How can a small helical protein grip a surface where aromatic rings and prolines lie among charged side chains and exposed backbone? It has to cover the greasy parts without leaving buried polar groups unpaired. The target here is a thiol:disulfide interchange protein from Gammaproteobacteria. All structures and outcomes that follow are computed, and none is measured in an experiment.

Target sequence: MLKAVKGWLLCFLTIPVVACAQVDAPYKEGEHYVELPDPVATSDTSKVEVVELFWYGCPHCYALEPSVVAWQEKMPSYVKFVQMPAVLNKSWEVHGRAYYAAKSLGVLDATHQALFNEIHAKRNPLYSQQRLAQFYAGYGVTEEAFNKAYNSFPVSAQISRVKKAQREYRATGVPLFIVNGKYKVSGTMKAGANGLFDVVDYLVERERAAN

Starting minibinder, 73 residues: MVDDRDLTPRARRARRFLRDRGLTDQLALFEVALRDAVADPDDQDLVVDFIIDMLGFSPEGRRYFDEYKRSVA

Predicted structure:
């Protein structure tokens, strides 16, 4: 009878070793993401905000786009996804204005991927307002309507908001993901086994648990 | 190819940089854009900025972007 009780006590002593293995986080600051020195307030504290900073001229952003679409289709309902056309250089402002003009005209969903394809697959270097107006004219808006939206106060206000957000995020490149106004995940940083969204998802779940 | 005499100094420098480094895909895109922009020096400067920034945000182009930025600083 004494030999059976001793065998059970040895099995319970192995459980604490498994708990120690959970100390190692799967992703690390400085390798996979960077914590912002000053958190940026989000618009809806009931959700975890994920901002993508992109540029239509960015080859890495274009290559990433199918992964962004797939991730967005699978993201939990407690994630708020915001796409933000970065303006890190003067030549990018035309694309930022085009994004918000297309959104205001109700043609963004039909044209977002098409604009990436026009630049990168069709090699049409849509570098100016005039070239962009010609592109959007194929999607049920006139060049005049596009130019009016492009130069509007609401679009200018959105560009000002983007420039402010870029400074707050300390953004220096694209593609860049900002998780809950607290963490940066750069497209050039070390990724998880299934790419950069492994890191984004990890940070989202960590932020949700802390809320 | 667009004649050098029709290009701004910035556009000539950028074309030479791409050519000398064998960046043939970027050079081909630049030539397409230059044909469209050749009549307006301001359009040429936008095309330079656009193409050099595209280089800087490609997986293998970043070191060339950094090199270019140093050469024109």
């Amino acid at each position: 009878m004494l030999k059976a009780v001793k065998g059970w006590l040895l099995c319970f002593l192995t459980i604490p070793v498994v708990a120690c293995a959970q100390v190692d986080a799967p992703y690390k600051e400085g390798e996979h993401y960077v914590e912002l020195p000053d958190p940026v307030a989000t618009s809806d504290t009931s959700k975890v905000e994920v901002v993508e900073l992109f540029w239509y001229g960015c080859p890495h952003c274009y290559a990433l786009e199918p992964s962004v679409v797939a991730w967005q289709e699978k993201m939990p309902s407690y994630v708020k996804f915001v796409q933000m056309p970065a303006v890190l250089n003067k030549s990018w402002e035309v694309h930022g204005r085009a994004y918000y003009a297309a959104k205001s005209l109700g043609v963004l969903d039909a044209t977002h991927q098409a604009l990436f394809n026009e630049i990168h697959a069709k090699r049409n270097p849509l570098y100016s307002q005039q070239r962009l107006a010609q592109f959007y004219a194929g999607y049920g808006v006139t060049e005049e309507a596009f130019n009016k939206a492009y130069n509007s106060f609401p679009v200018s206000a959105q560009i000002s908001r983007v420039k402010k957000a870029q400074r707050e995020y300390r953004a220096t490149g694209v593609p860049l993901f900002i998780v809950n106004g607290k963490y940066k995940v750069s497209g050039t940083m070390k990724a998880g086994a299934n790419g950069l969204f492994d890191v984004v998802d990890y940070l989202v779940e960590r932020e949700r648990a802390a809320n | 190819m667009v004649d050098d005499r029709d290009l701004t100094p910035r556009a000539r420098r950028a074309r030479r940089f791409l050519r000398d480094r064998g960046l043939t895909d970027q050079l081909a895109l630049f030539e397409v854009a230059l044909r469209d922009a050749v009549a307006d020096p301001d359009d040429q400067d936008l095309v330079v900025d656009f193409i050099i920034d595209m280089l800087g945000f490609s997986p293998e182009g970043r070191r060339y972007f950094d090199e270019y930025k140093r050469s024109v600083a």

The binder meets the target mainly through helices 2 and 3. Each candidate is compared with the parent, the best design so far. Swapped residues belong to the binder, and the residues they touch belong to the target.

Q: On helix 2, L29 rests against target R123 and P125. What does L29Y do?

A: Predicted affinity is higher, and this becomes the parent. Tyrosine keeps both contacts and reaches I119, hydrogen bonding to its backbone. That extra anchor probably explains the gain.

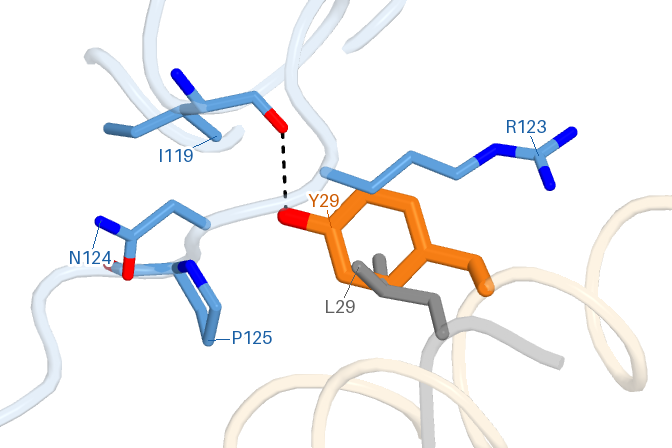
L29Y beside target I119, R123 and P125, with the old side chain gray, the new one orange and target residues blue. Throughout, dashed lines are the polar contacts of just the one model drawn; only those that persist from model to model count as bonds in the text.

Q: Y29 now spans I119, R123 and P125. How does a smaller ring, Y29H, compare?

A: It ranks far worse. Histidine touches only R123 and seems too short to reach the I119 backbone.

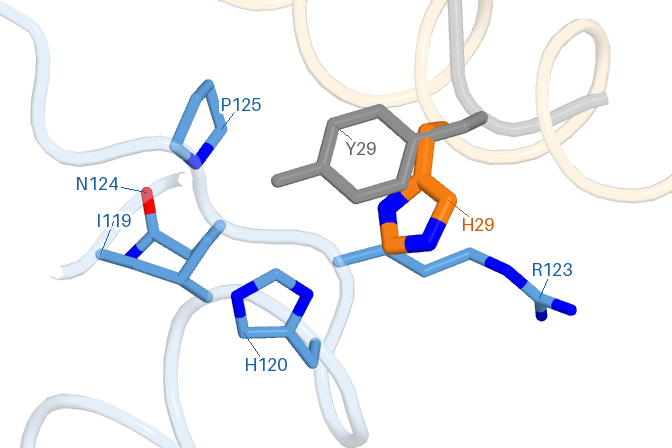
Y29H near target I119, R123 and P125.

Q: A33 on helix 2 touches P125, loop residue D43 meets Y127 and R131, and M54 on helix 3 covers W55 and P59. What about A33Q/D43E/M54I?

A: Predicted binding is much weaker. E43 adds a hydrogen bond to Y127, but I54 loses P59, and binder Y29 loses its packing against I119 and P125. Disturbed packing may outweigh the new bond, though no single swap can be blamed.

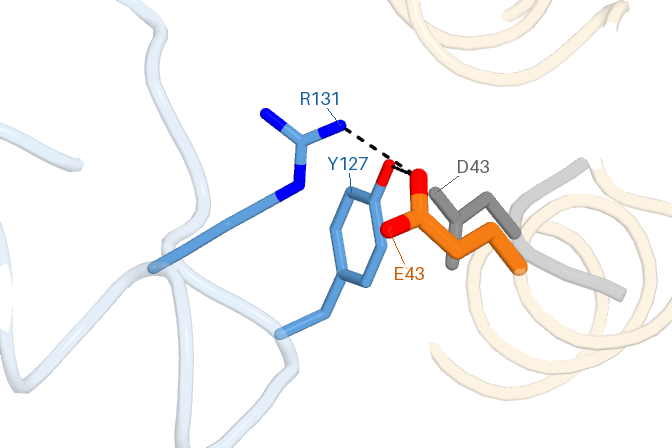
D43E with target Y127 and R131.

Q: Y29 holds the I119 backbone, V32 touches R123, and V47 on helix 3 touches Y127. How does Y29Q/V32N/V47F fare?

A: Far worse in the ranking. F47 adds P125, but Q29 keeps only R123 and N32 has no lasting contact. Helix 2 has plausibly given up too much nonpolar surface.

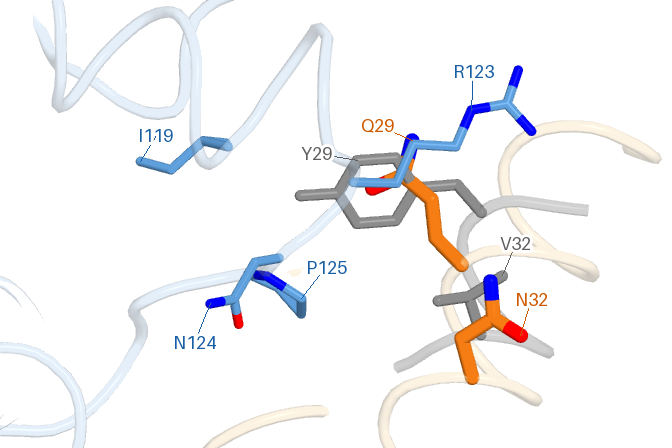
Y29Q and V32N near target I119, R123 and P125.

Q: Y29M/F57Y changes both the I119 anchor and the helix 3 ring lying against W92, G173 and V174. What follows?

A: The pair is predicted to strengthen binding and is carried forward. M29 loses I119, while Y57 adds W55, C58 and a backbone-to-backbone hydrogen bond with H60. Binder D25 also forms a salt bridge with R123. The fuller fit at 57 may drive the gain.

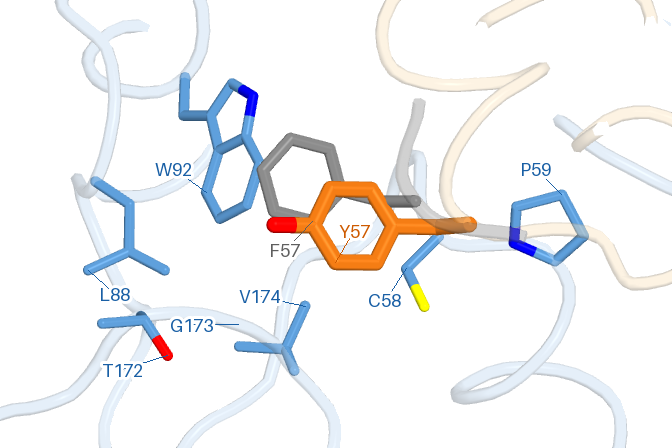
F57Y among target C58, W92, G173 and V174.

Q: D20 on helix 1 has no steady partner, M29 touches R123 and P125, and D36 on helix 2 bonds to S128 and pairs with R131. What comes of D20E/M29Y/D36Y?

A: Predicted affinity is much lower. Y29 recovers I119 and E20 remains unengaged. Y36 meets N124 and makes backbone hydrogen bonds with Y127 and R131, which perhaps cannot repay the lost salt bridge here.

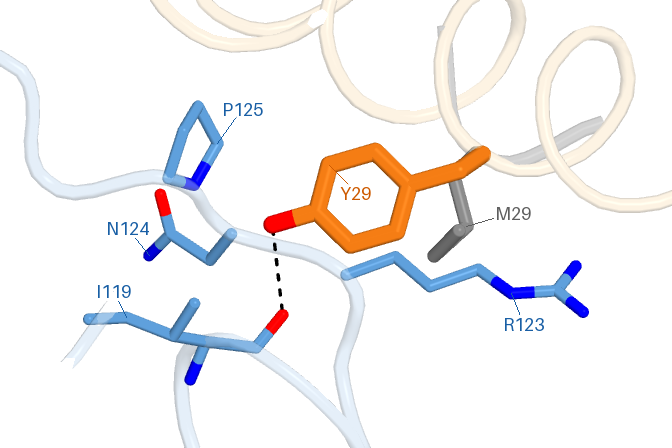
M29Y near target I119, R123 and P125, with the old binder laid onto the new pose.

Q: What if D36Y alone replaces that partner of S128 and R131?

A: This candidate also ranks far worse. The ring lies against Y127 and R131, but the hydrogen bond and salt bridge are gone, and this parent apparently depends on them.

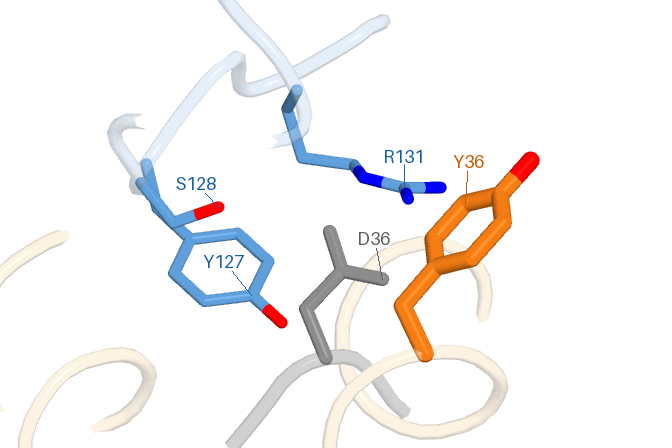
D36Y beside target Y127, S128 and R131.

Q: On helix 3, L46 contacts K90 and S91, and M54 contacts W55. What is the effect of L46M/M54Q?

A: It is predicted to be very harmful. Q54 keeps W55, adds P59 and bonds to the backbone of target G57, but M46 only grazes Y127. Losing the leucine's packing is the likelier cause.

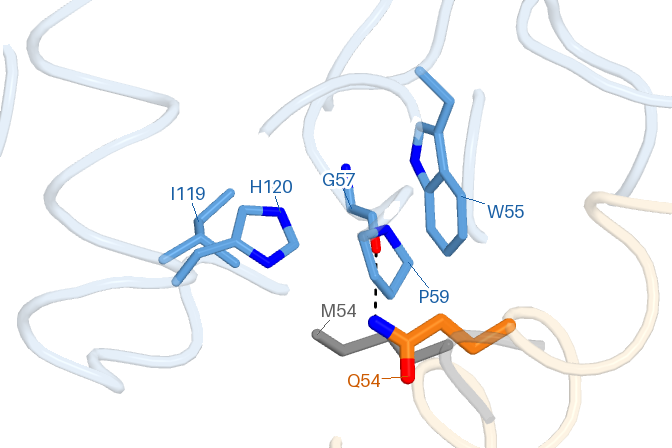
M54Q with target W55, G57 and P59.

Q: M29 lies on R123 and P125, while loop residue P41 has no stable contact. Where does M29Y/P41G land?

A: Predicted binding is about the same, so the parent stays. Y29 regains I119 and G41 stays free, while binder D25 trades its R123 salt bridge for a backbone hydrogen bond. These changes may cancel.

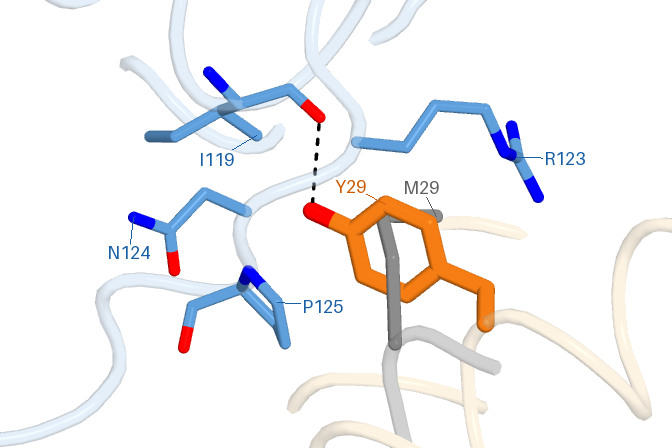
M29Y against target I119, R123 and P125.

Q: D25 on helix 2 pairs with R123, A33 now touches Y127, and M54 touches W55. What does D25W/A33S/M54V bring?

A: Much weaker predicted binding. W25 moves to P59 and H120, S33 meets P125, and V54 adds P59. The salt bridge disappears, as does the hold of binder L46 on K90 and S91, and either loss could matter.

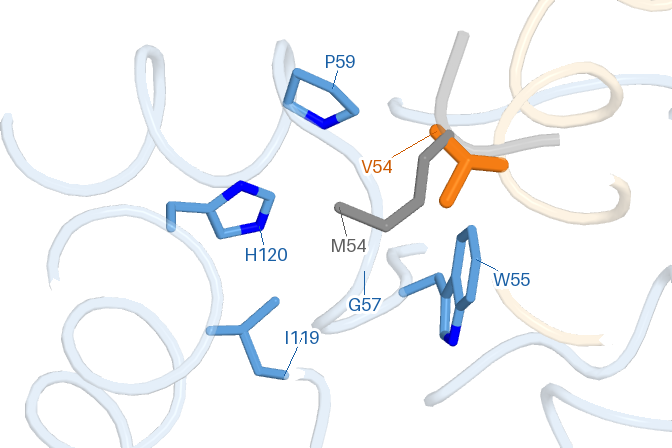
M54V near target W55, G57 and P59.

Q: F50 on helix 3 nestles among W55, H95, P125 and Y127. What happens when F50Y adds a hydroxyl?

A: The swap is predicted to be harmless, with no clear gain, and is not kept. Y50 bonds to the P125 backbone but loses Y127, seemingly an even trade.

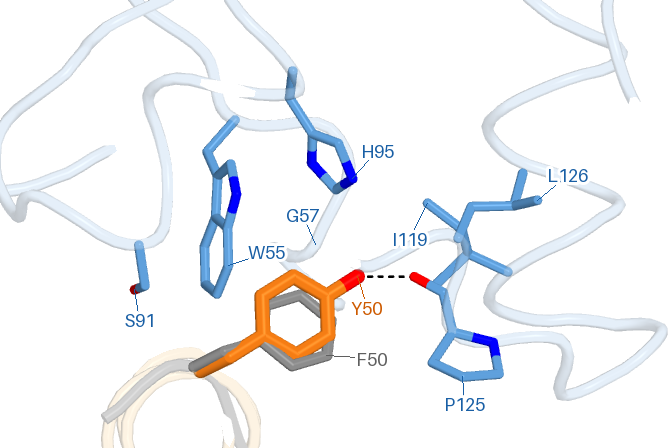
F50Y among target W55, H95 and P125.

Q: D36 engages S128 and R131, F50 fills that ring-lined pocket, and M54 touches W55. How does D36E/F50V/M54Q do?

A: It ranks far worse. E36 keeps the salt bridge but loses S128, Q54 adds P59 and the G57 backbone, and V50 reaches only W55. An underfilled pocket is a likely contributor.

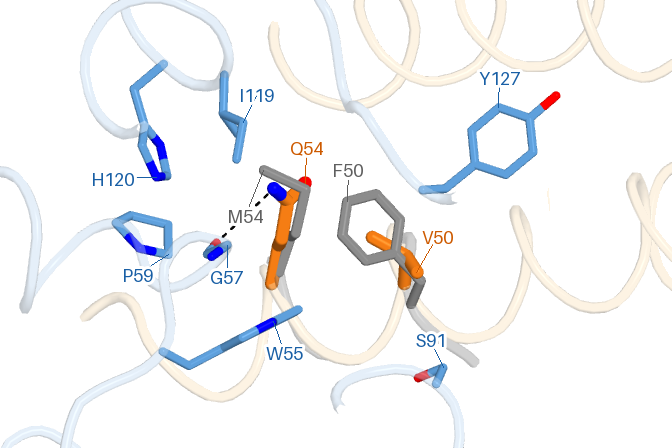
M54Q and F50V near target W55, G57, P59 and Y127.

Q: A33 presents just a methyl group to Y127. What does A33S do by itself?

A: It is predicted to weaken binding greatly. S33 touches P125 instead, while binder V32 loses P125 and binder L46 loses K90. A hydroxyl may be costly to bury here, shifting how both helices sit.

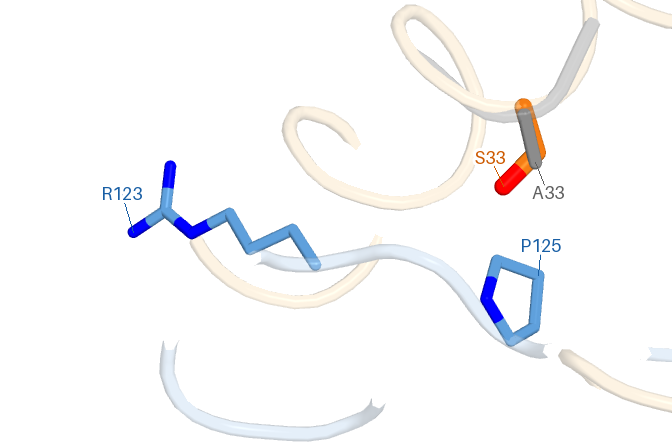
A33S near target R123 and P125, with the old binder laid onto the new pose.

Q: M29 touches R123 and P125, D36 holds S128 and R131, and P41 has no regular partner. What about M29Y/D36Y/P41G?

A: Predicted affinity is higher, and this becomes the parent. Y29 bonds to the I119 backbone, Y36 bonds to N124 and lies against P125, Y127 and R131, and the backbone of binder A37 bonds to Y127. So D36Y, predicted to be harmful alone, helps when added to M29Y/P41G. Glycine makes no steady contact, but may loosen the loop enough for the ring to settle.

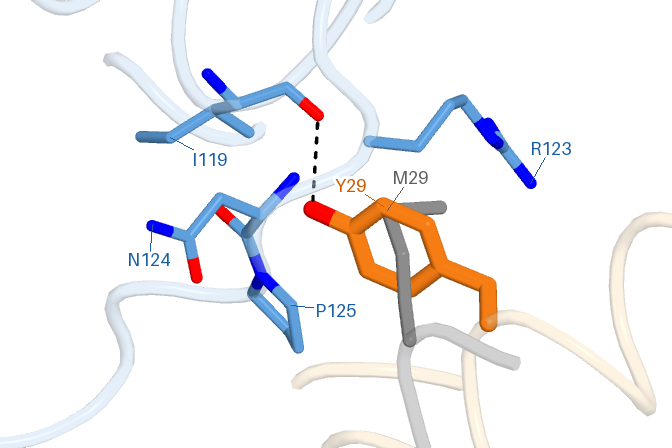
M29Y with target I119, R123, N124 and P125.

Q: In this parent, M54 rests on target W55 and G57. What does M54Q alone change?

A: The ranking hardly moves, and methionine stays. Q54 touches W55 and P59 and bonds to the G57 backbone, perhaps just repaying the burial of its amide. This suggests that the earlier M54Q candidates suffer from their other swaps.

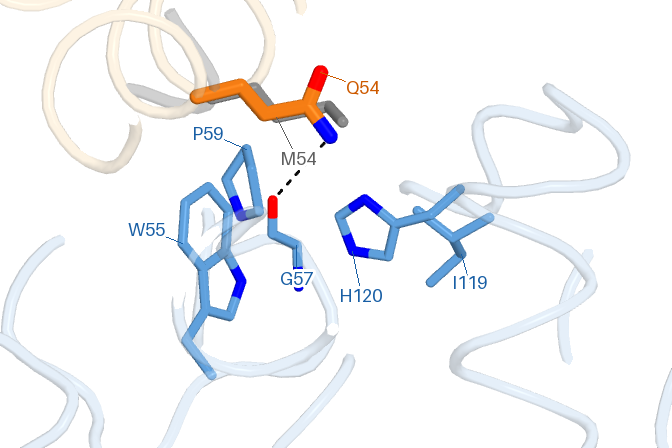
M54Q beside target W55, G57 and P59.

Q: F50 still contacts W55, H95, P125 and Y127. How does F50I compare?

A: Predicted binding is weaker. Isoleucine keeps W55 and Y127 and adds S91, but loses H95 and P125. A branched chain probably cannot span the pocket as a flat ring does.

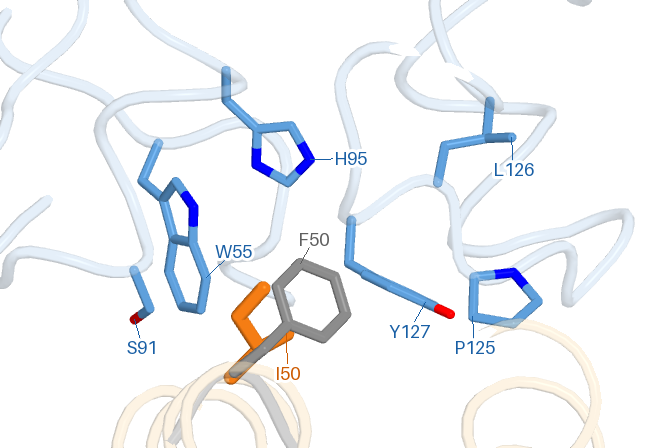
F50I among target W55, S91, H95, P125 and Y127.

The best design carries L29Y/D36Y/P41G/F57Y and ranks far better than the start, with a confidently predicted interface.

Final sequence: MVDDRDLTPRARRARRFLRDRGLTDQLAYFEVALRYAVADGDDQDLVVDFIIDMLGYSPEGRRYFDEYKRSVA

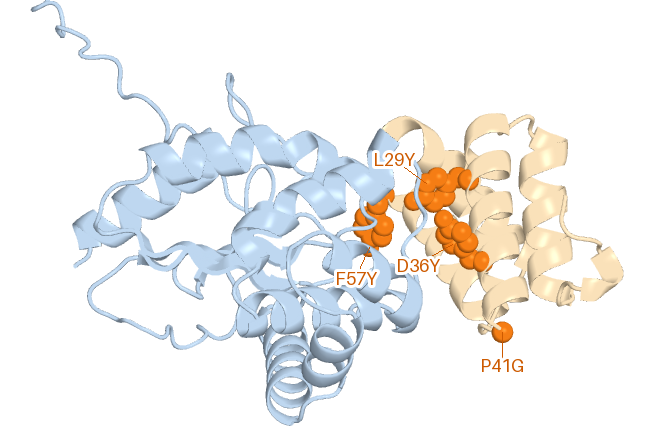
The final complex, with the target pale blue, the binder pale orange and side chains that differ from the start as orange spheres.

For this target, the predictions favor aromatic rings on both contacting helices. On helix 3, that means phenylalanine or tyrosine at 50, against target W55, H95 and P125, and probably tyrosine at 57, against W92, G173 and V174. Leucine at 46 seems worth keeping, and 54 accepts methionine or glutamine.

On helix 2, they favor tyrosine at 29 to reach the target's I119 backbone, with methionine a workable alternative, and alanine at 33. Position 36 takes either aspartate, pairing with target R131, or tyrosine when binder Y29 and G41 accompany it. The predictions argue against histidine at 29, serine at 33, smaller branched side chains at 50, and tyrosine at 36 without its companion swaps.